# Editing a Minibinder Against an IS200-like Transposase Domain

The target is a transposase IS200-like domain-containing protein from the PVC group of bacteria; transposases of this family move short DNA elements from one genomic place to another.

Target sequence: MKPHPDKPHRLSEIFSYYNPPVYFVTFCTADRKPILSNDSVHQKFCNFSENAIQHGVAIGQYVIMPDHIHCFIRMAPDQTLGTTIRLIKRSLSAAITDPLPHWQPGFFDHLLRHSESYSEKWNYVKNNPVCDGLVRNPDDWPYQGQITEIRY

The binder is a 75-residue minibinder that sits against two target helices and the loops beside them. One helix contributes Lys44, Gln54 and His55. The other runs from Thr83 to Ala94 and carries two positive charges, Arg86 and Arg90. Nearby lie the strand residue Val57, a polar loop at Gln79 and Thr80, and a loop from Pro99 to Pro105 that includes Leu100, Pro101 and Trp103.

Starting binder sequence: MIEEVKEKFIENVDELVEDVIKKGYKTEEELMQAFDIFVEKFLEKHGFKDLSFKVQDQIEPELFEIFLKRLEEKQ

The predicted pose of the binder on its target:
């Protein structure tokens, strides 16, 4: 089934047809300021990410660390990672009361190859709060989750 | 629709300019990020929140130039 160019039916149908790659993405605060791990930022991230579905952007599992965010992203062919990350930062900044600048320019990305395990990358990332001594178990970190299931 | 967004931005940009001056923001990063925060609120307030990501990305360079011009005029 081929999606109509004006309006995709569902994200899962688009991704089955196009089979776009998954990106593992990291972006950081300016000067590593610990301004991200709170309920207001988390809520903005979730609201943005749920709305992004209608724009052809699927955000999967994520971890919001105090000074950076890890997430997995899959996009329709007409979307770019640069625009997506810029718009995420913009949305989150509306919930951040700290003085500017909030963000380091740019982001780091890693395209997941066929031979790489999404679950292996996620296992590494989900343990970051434990490795940083913020919690004892990864499931105790409140600023994490999954917006869209990414099937690899 | 793009011309409507630009016209509304021109009507509202002085709020951003005065905030930037009041807070003493001067670096490129500060000005860009202040602009971004303002644009996020502006699009929501005026009913432009449903613009596609691509359309938002297309209009912003011109809006940023308008902001910088107004900022220069007030200093």
């Amino acid at each position: 089934m081929k999606p109509h160019p004006d309006k995709p039916h569902r994200l899962s149908e688009i991704f089955s047809y196009y089979n776009p790659p998954v990106y593992f993405v990291t972006f950081c605060t300016a000067d590593r300021k610990p301004i991200l791990s709170n309920d207001s930022v988390h809520q903005k991230f979730c609201n943005f990410s749920e709305n992004a579905i209608q724009h052809g952007v699927a955000i999967g599992q994520y971890v919001i660390m105090p000074d950076h965010i890890h997430c997995f992203i899959r996009m329709a062919p007409d979307q770019t990672l640069g625009t997506t990350i810029r718009l995420i930062k913009r949305s989150l900044s509306a919930a951040i009361t700290d003085p500017l600048p909030h963000w380091q320019p740019g982001f780091f990305d890693h395209l997941l190859r066929h031979s790489e395990s999404y679950s292996e990358k996620w296992n590494y990332v989900k343990n970051n709060p434990v490795c940083d001594g913020l919690v004892r178990n990864p499931d105790d970190w409140p600023y994490q989750g999954q917006i869209t299931e990414i099937r690899y | 629709m793009i011309e409507e967004v630009k016209e509304k931005f021109i009507e509202n940009v002085d709020e951003l300019v005065e905030d930037v001056i009041k807070k003493g923001y001067k670096t490129e990063e500060e000005l860009m990020q202040a602009f971004d925060i303002f644009v996020e609120k502006f699009l929501e307030k005026h009913g432009f929140k449903d613009l596609s990501f691509k359309v938002q990305d297309q209009i912003e360079p011109e809006l940023f130039e308008i902001f910088l011009k107004r900022l220069e005029e007030k200093q």

No structure or outcome here was measured: all were computed, and each effect was judged by comparing how favorably a structure prediction model rated the interfaces. Each mutant was compared with the best design so far, which changed only when a mutant surpassed it.

1. The first mutant combined four edits: glutamate 30 to aspartate, aspartate 50 to glutamate, leucine 51 to methionine and phenylalanine 53 to tyrosine. Together they were expected to hurt, so the starting design stayed in place. Phe53, on the binder's third helix, had filled a mostly nonpolar pocket formed by the target's Phe48, Ala52, His55, Val57 and Leu87; Tyr53 kept all but Ala52. On the second helix, Asp30 lost most of Glu30's contact with the target's Leu100. Residues 50 and 51 touched His55 only lightly throughout. The tyrosine's added hydroxyl may have suited the pocket poorly, but the edits cannot be separated.

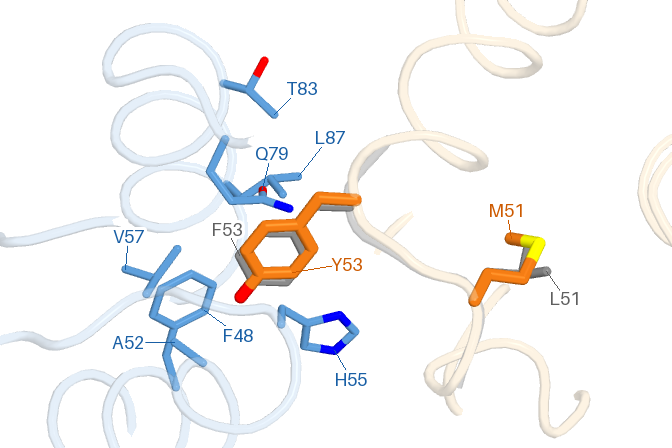
Phenylalanine 53 to tyrosine and leucine 51 to methionine, with the old side chains gray, the new ones orange and target residues including Phe48, His55, Val57 and Leu87 blue. Each close-up shows one of several predicted models, with close polar atoms joined by dashes; a bond that most other predictions lack is treated as absent in the text.

2. The next mutant carried one edit, glutamate 30 to glutamine. It was expected to help and became the best design so far. Glu30 had rested against the target's Leu100. Gln30 kept that contact, reached Pro101 as well, and its side chain hydrogen-bonded to the backbone of Leu100. A neutral, polar side chain probably suits this spot because no positive target residue was there to reward a charge.

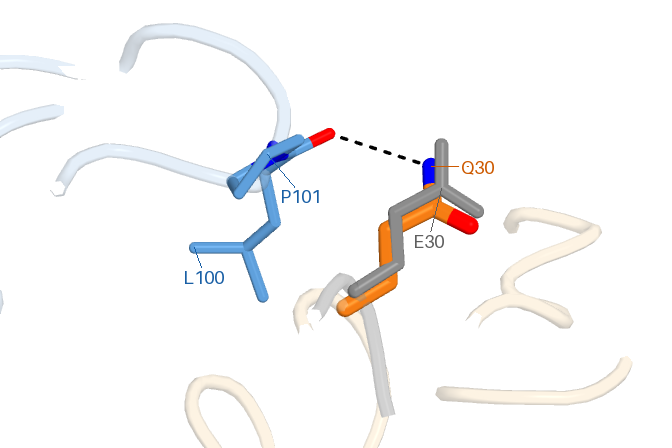
Glutamate 30 to glutamine, beside the target's Leu100 and Pro101.

3. Two edits came next: lysine 41 to histidine, on the second helix, and serine 52 to aspartate, in the loop before the third. The pair was expected to make no real difference and was not kept. Neither Lys41 nor His41 had a lasting contact with the target. Ser52 had only grazed His55, and Asp52 added no more than a light touch on Gln79. With so little contact before or after, a neutral result is unsurprising.

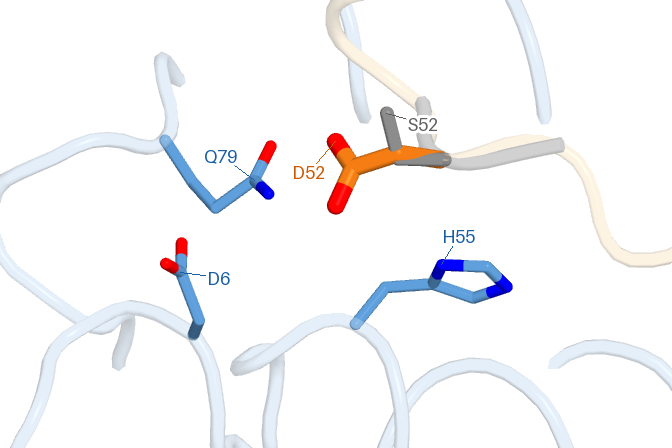
Serine 52 to aspartate, with the target's Asp6, His55 and Gln79.

4. Tyrosine 25 to phenylalanine removed a single hydroxyl from a binder loop. The edit was expected to hurt, and Tyr25 stayed. Tyr25 had both lain against the target's Leu100 and hydrogen-bonded to its backbone; Phe25 kept the first contact and lost the second. Charged contacts with Arg86 and Arg90 also rearranged, some lost and some gained. The missing hydrogen bond is the likeliest cost, since the aromatic contact survived.

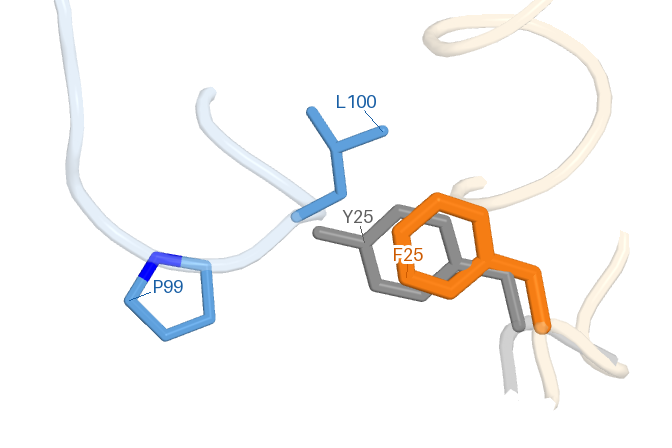
Tyrosine 25 to phenylalanine, beside the target's Pro99 and Leu100.

5. Phenylalanine 53 to glutamine was then tried alone. It was expected to hurt badly, and Phe53 remained. The aromatic ring had touched Phe48, Ala52, His55, Val57 and Leu87 of the target. Gln53 kept only Leu87 from that set and turned toward Thr83. A polar side chain probably could not repay the lost nonpolar contact, as it formed no hydrogen bond to the target here.

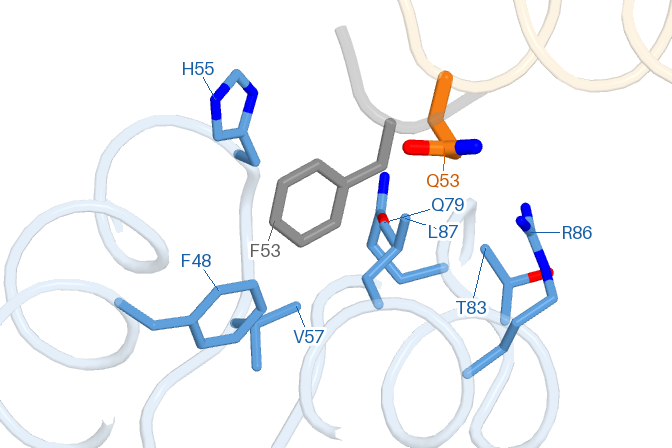
Phenylalanine 53 to glutamine, with target residues including Phe48, His55, Val57, Thr83 and Leu87.

6. Glutamine 56 to tyrosine, also on the third helix, was expected to leave binding about where it was, so the edit was not carried forward. Gln56 had hydrogen-bonded to the target's Arg90. Tyr56 gave that up and lay instead against Thr83, Arg86 and Leu87. A polar contact seems to have been exchanged for a broader aromatic one of similar worth.

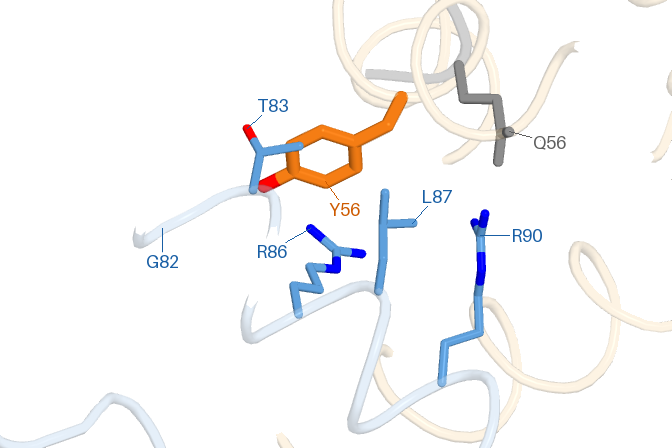
Glutamine 56 to tyrosine, with target residues including Thr83, Arg86, Leu87 and Arg90.

7. Glutamine 33 to valine changed the middle of the second helix. This edit was expected to hurt severely, and Gln33 was retained. Gln33 had rested on the target's Leu100, Pro101 and Trp103 while its side chain hydrogen-bonded to the backbones of His102 and Trp103. The mutant's placement was too uncertain for its contacts to be read. Valine cannot form side-chain hydrogen bonds, which probably matters against exposed loop backbone.

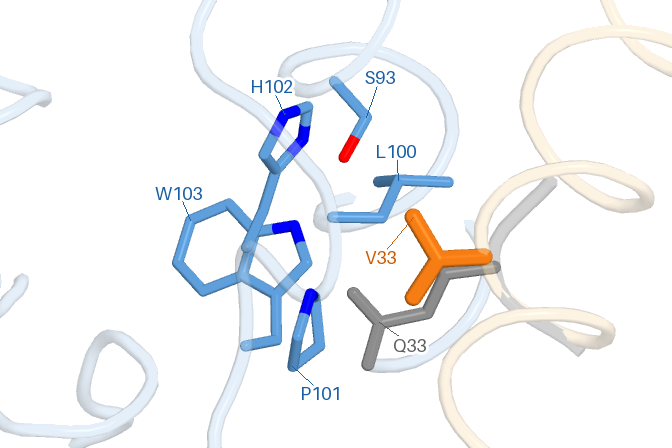
Glutamine 33 to valine, the mutant laid onto the earlier design's pose, with target residues including Leu100, Pro101, His102 and Trp103.

8. Phenylalanine 53 to serine was expected to hurt greatly and was dropped. The small side chain hydrogen-bonded to the target's Gln79 but gave up every contact Phe53 had made with Phe48, Ala52, His55, Val57 and Leu87. One hydrogen bond was probably poor payment for an emptied nonpolar pocket.

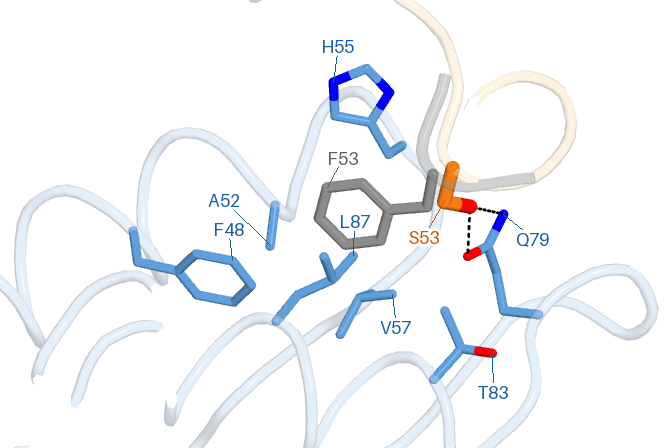
Phenylalanine 53 to serine, with target residues including Phe48, His55, Val57, Gln79 and Leu87.

9. This mutant paired glutamine 33 to leucine with glutamine 56 to glutamate. A large loss was expected, and neither edit was kept. Gln33 had held the loop around Leu100 to Trp103, and Gln56 had bonded to Arg90. No reliable placement was predicted for the mutant, so its new contacts are unknown. Leucine, like valine, lacks the polar group to hydrogen-bond with the loop backbone, though the share owed to Glu56 cannot be told.

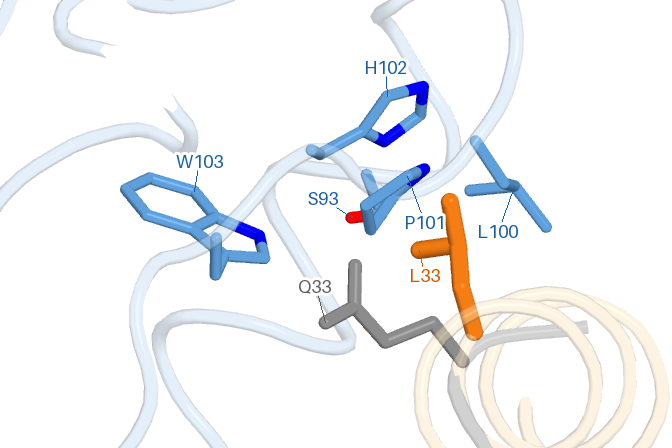
Glutamine 33 to leucine, the mutant laid onto the earlier design's pose, with target residues including Leu100, Pro101, His102 and Trp103.

10. Four edits arrived together: glutamine 30 to glutamate, alanine 34 to leucine, isoleucine 37 to valine and lysine 54 to asparagine. The combination was expected to hurt a great deal, leaving the best design so far unchanged. Glu30 lost Gln30's hydrogen bond and most of its contact with Leu100. Leu34 pressed more firmly on Leu100, while Val37 kept Ser93 but let Leu100 go. Asn54 gained a hydrogen bond to the backbone of the target's Asp78. Tyr25 lost its hold on Leu100 too. Crowding from the larger Leu34 is one possible cause, but no edit was isolated.

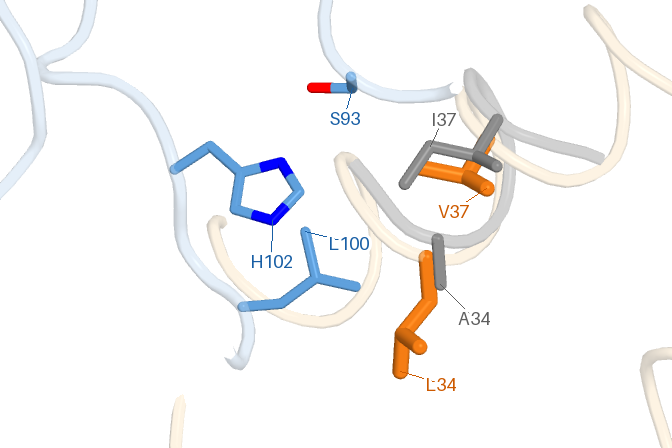
Isoleucine 37 to valine and alanine 34 to leucine, with the target's Ser93, Leu100 and His102.

11. Glutamate 40 to valine replaced a charged residue on the second helix. It was expected to change little, and Glu40 stayed. Glu40 had touched the target's Arg90 and formed a salt bridge with it; Val40 kept the touch without the charge pairing. That salt bridge was apparently not essential, perhaps because Arg90 had another acidic partner in Glu60.

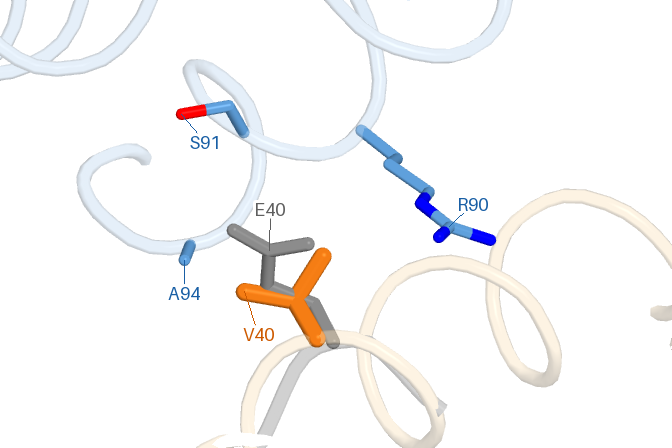
Glutamate 40 to valine, beside the target's Arg90, Ser91 and Ala94.

12. Here glutamine 33 to leucine was joined by glutamate 60 to isoleucine. The pair was expected to be strongly harmful, and both edits were set aside. The whole binder shifted. Leu33 kept Leu100 but lost Pro101, Trp103 and both backbone hydrogen bonds; Ile60 still touched Arg90 but lost the salt bridges with Arg86 and Arg90. Tyr25 also came away from Leu100. Losing polar and charged partners together offers a plausible explanation, without showing which loss weighed more.

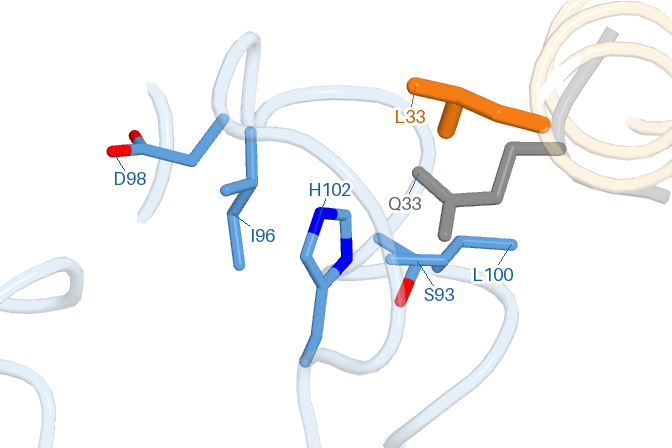
Glutamine 33 to leucine, the old binder laid onto the new pose, with target residues including Ser93, Leu100 and His102.

13. This mutant changed tyrosine 25 to lysine, glutamate 29 to methionine, leucine 43 to histidine and glutamate 60 to glycine. It was expected to hurt heavily, so none was carried forward. Before the edits, Tyr25 held Leu100, Glu29 lay against Pro101 and Pro105, Leu43 grazed Arg90, and Glu60 paired with Arg86 and Arg90. The new placement was not dependable enough to give contacts. Removing Glu60's charge opposite two arginines may have contributed, but the four effects are tangled.

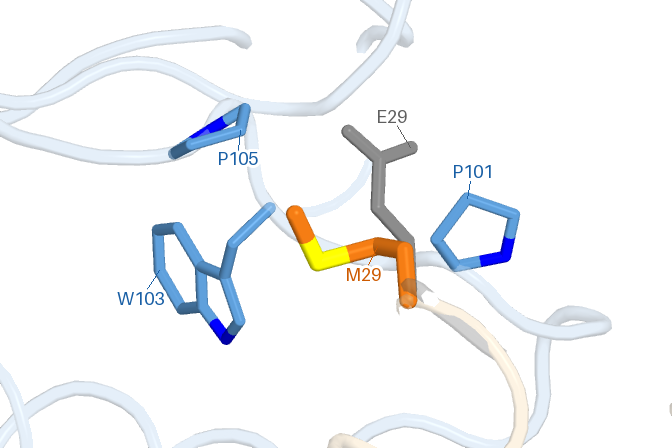
Glutamate 29 to methionine, the mutant laid onto the earlier design's pose, with the target's Pro101, Trp103 and Pro105.

14. Glutamine 33 to asparagine and phenylalanine 53 to glutamate were tested together. A large loss was expected, and both original residues stayed. The edits struck the loop contacts of Gln33 and the nonpolar pocket of Phe53 at once, and the prediction settled on no clear placement. A negative charge probably fits poorly where Phe53 had been. Asn33 is polar but shorter than glutamine, and its own effect remains unknown.

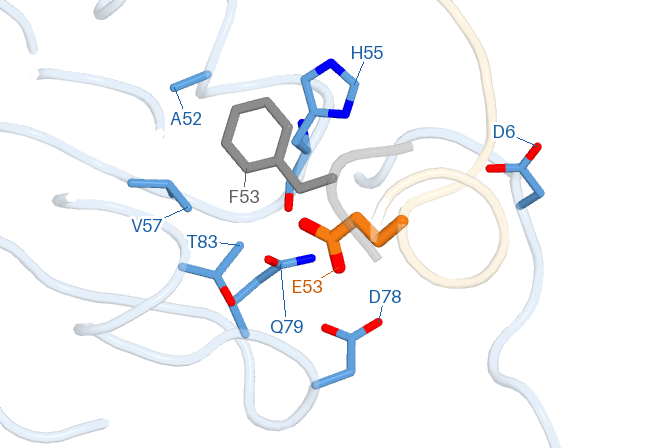
Phenylalanine 53 to glutamate, the mutant laid onto the earlier design's pose, with target residues including Ala52, His55, Val57 and Gln79.

15. Glutamate 40 to tyrosine was combined with glutamine 56 to tyrosine. The pair was expected to help, and both edits entered the best design so far. Tyr40 gave up Glu40's salt bridge but still touched Arg90, spread over Ser91 and Ala94, and hydrogen-bonded to the target's Lys44. Tyr56 lay on Thr83, Arg86 and Leu87, as it had when tried alone without benefit. The gain therefore seems to need Tyr40, by itself or in partnership with Tyr56; its large, partly polar ring may suit this mixed surface.

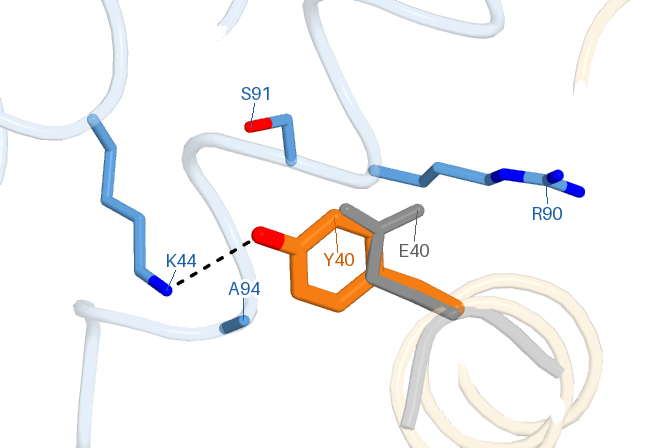
Glutamate 40 to tyrosine, with the target's Lys44, Arg90, Ser91 and Ala94.

16. Phenylalanine 53 to glutamine was tried again, now beside Tyr40 and Tyr56. It was still expected to hurt badly, and Phe53 was kept. Gln53 now hydrogen-bonded to Gln79, Thr80 and Thr84 of the target, yet it lost Phe48, His55, Val57 and Leu87, and Tyr56 came away from Thr83 and Arg86. The added polar contacts apparently did not cover the nonpolar ones given up.

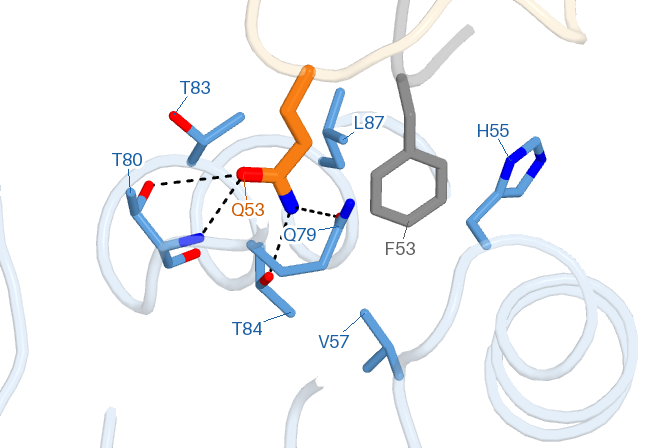
Phenylalanine 53 to glutamine, with target residues including His55, Val57, Gln79, Thr80 and Thr84.

17. Valine 5 to isoleucine lay on the first helix. It was expected to have next to no effect and was not adopted. Neither side chain had a lasting contact with the target, so a slightly larger nonpolar group had nothing there to improve.

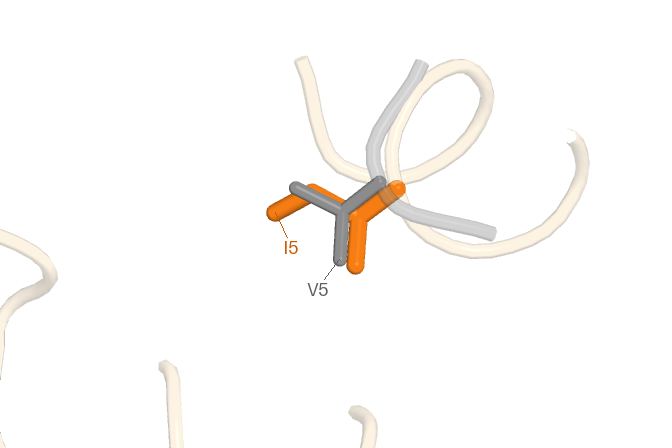
Valine 5 to isoleucine, with no target residue close enough to be drawn.

18. Valine 39 to leucine, on the second helix, was likewise expected to leave binding much as before, and Val39 stayed. Both side chains only brushed the target's Arg90. Small rearrangements appeared elsewhere: Tyr56 exchanged Thr83 for Arg90, and Glu60 lost its salt bridge with Arg90 while touching Arg86. These gains and losses may have balanced.

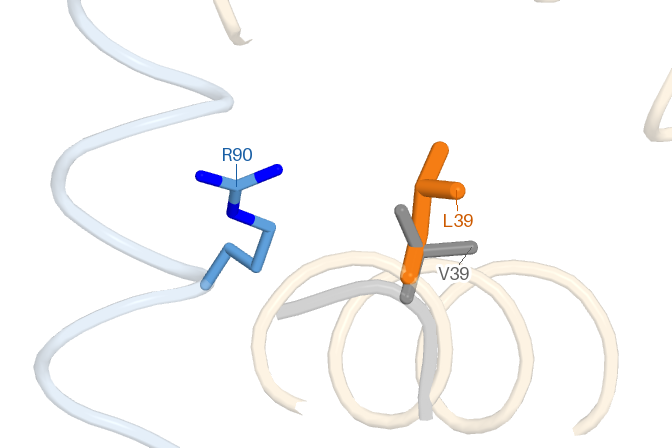
Valine 39 to leucine, beside the target's Arg90.

19. This mutant brought together isoleucine 37 to valine, phenylalanine 42 to leucine, phenylalanine 53 to glutamine and glutamate 60 to aspartate. The set was expected to help, and all four edits were carried forward. Gln53 hydrogen-bonded to Gln79, Thr84 and the backbone of Thr80, much as in its previous, unfavorable test. Val37 kept Ser93 but not Leu100, Leu42 had no lasting target contact, and Asp60 preserved the salt bridge with Arg90. Elsewhere, binder Asp36 paired with Arg90 and binder Glu44 with the target's Lys44. Added charge pairing may have helped, but the contacts do not show which companion made Gln53 acceptable.

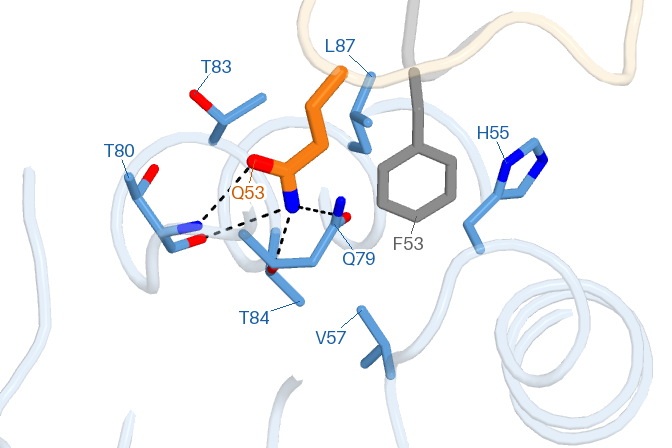
Phenylalanine 53 to glutamine, with target residues including His55, Val57, Gln79, Thr80 and Thr84.

The last mutant was the overall best and is predicted to be far better than the starting design. It carries Gln30, Val37, Tyr40, Leu42, Gln53, Tyr56 and Asp60.

Final binder sequence: MIEEVKEKFIENVDELVEDVIKKGYKTEEQLMQAFDVFVYKLLEKHGFKDLSQKVYDQIDPELFEIFLKRLEEKQ

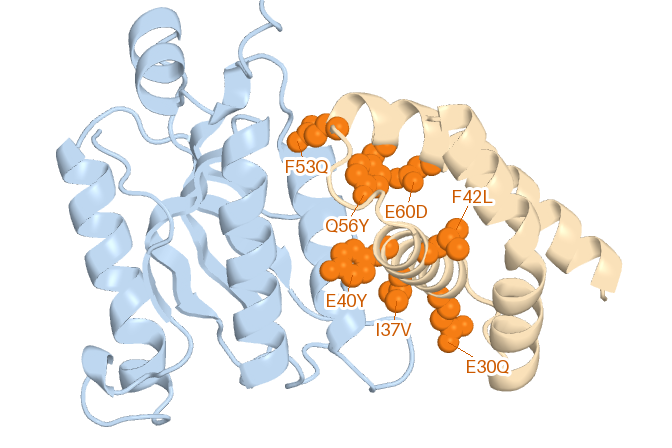
The whole final complex, with the target pale blue, the binder pale orange and the side chains that differ from the start shown as orange spheres.

What does this target want from a binder? The predictions favor a polar grip on the loop from Leu100 to Trp103. Position 33 should stay glutamine, which combines contact with hydrogen bonds to loop backbone: valine alone was predicted to be far worse, and leucine and asparagine did badly in company. Position 30 favors neutral glutamine over glutamate. Position 25 favors tyrosine, whose hydroxyl matters as well as its ring.

Around Arg86 and Arg90, acidic residues make sensible partners. Asp36 and Asp57 kept contacts there or nearby in the final design but were never tested by editing. Position 60 kept an acid in the best design, while isoleucine and glycine appeared only in poor combinations. Not every charge is needed, though: position 40 tolerated valine, and tyrosine there looks favorable alongside Tyr56.

Position 53 calls for the most caution. Phenylalanine suits the nonpolar pocket, and serine or glutamine alone was predicted to be much worse. Glutamine became acceptable only with Val37, Leu42 and Asp60, so it is best treated as part of that set.

The predictions advise against removing the polar group at position 33, stripping the hydroxyl from position 25, or emptying the pocket at position 53 without compensating changes. Edits at positions with little target contact, such as 5 and 39, are expected to offer little.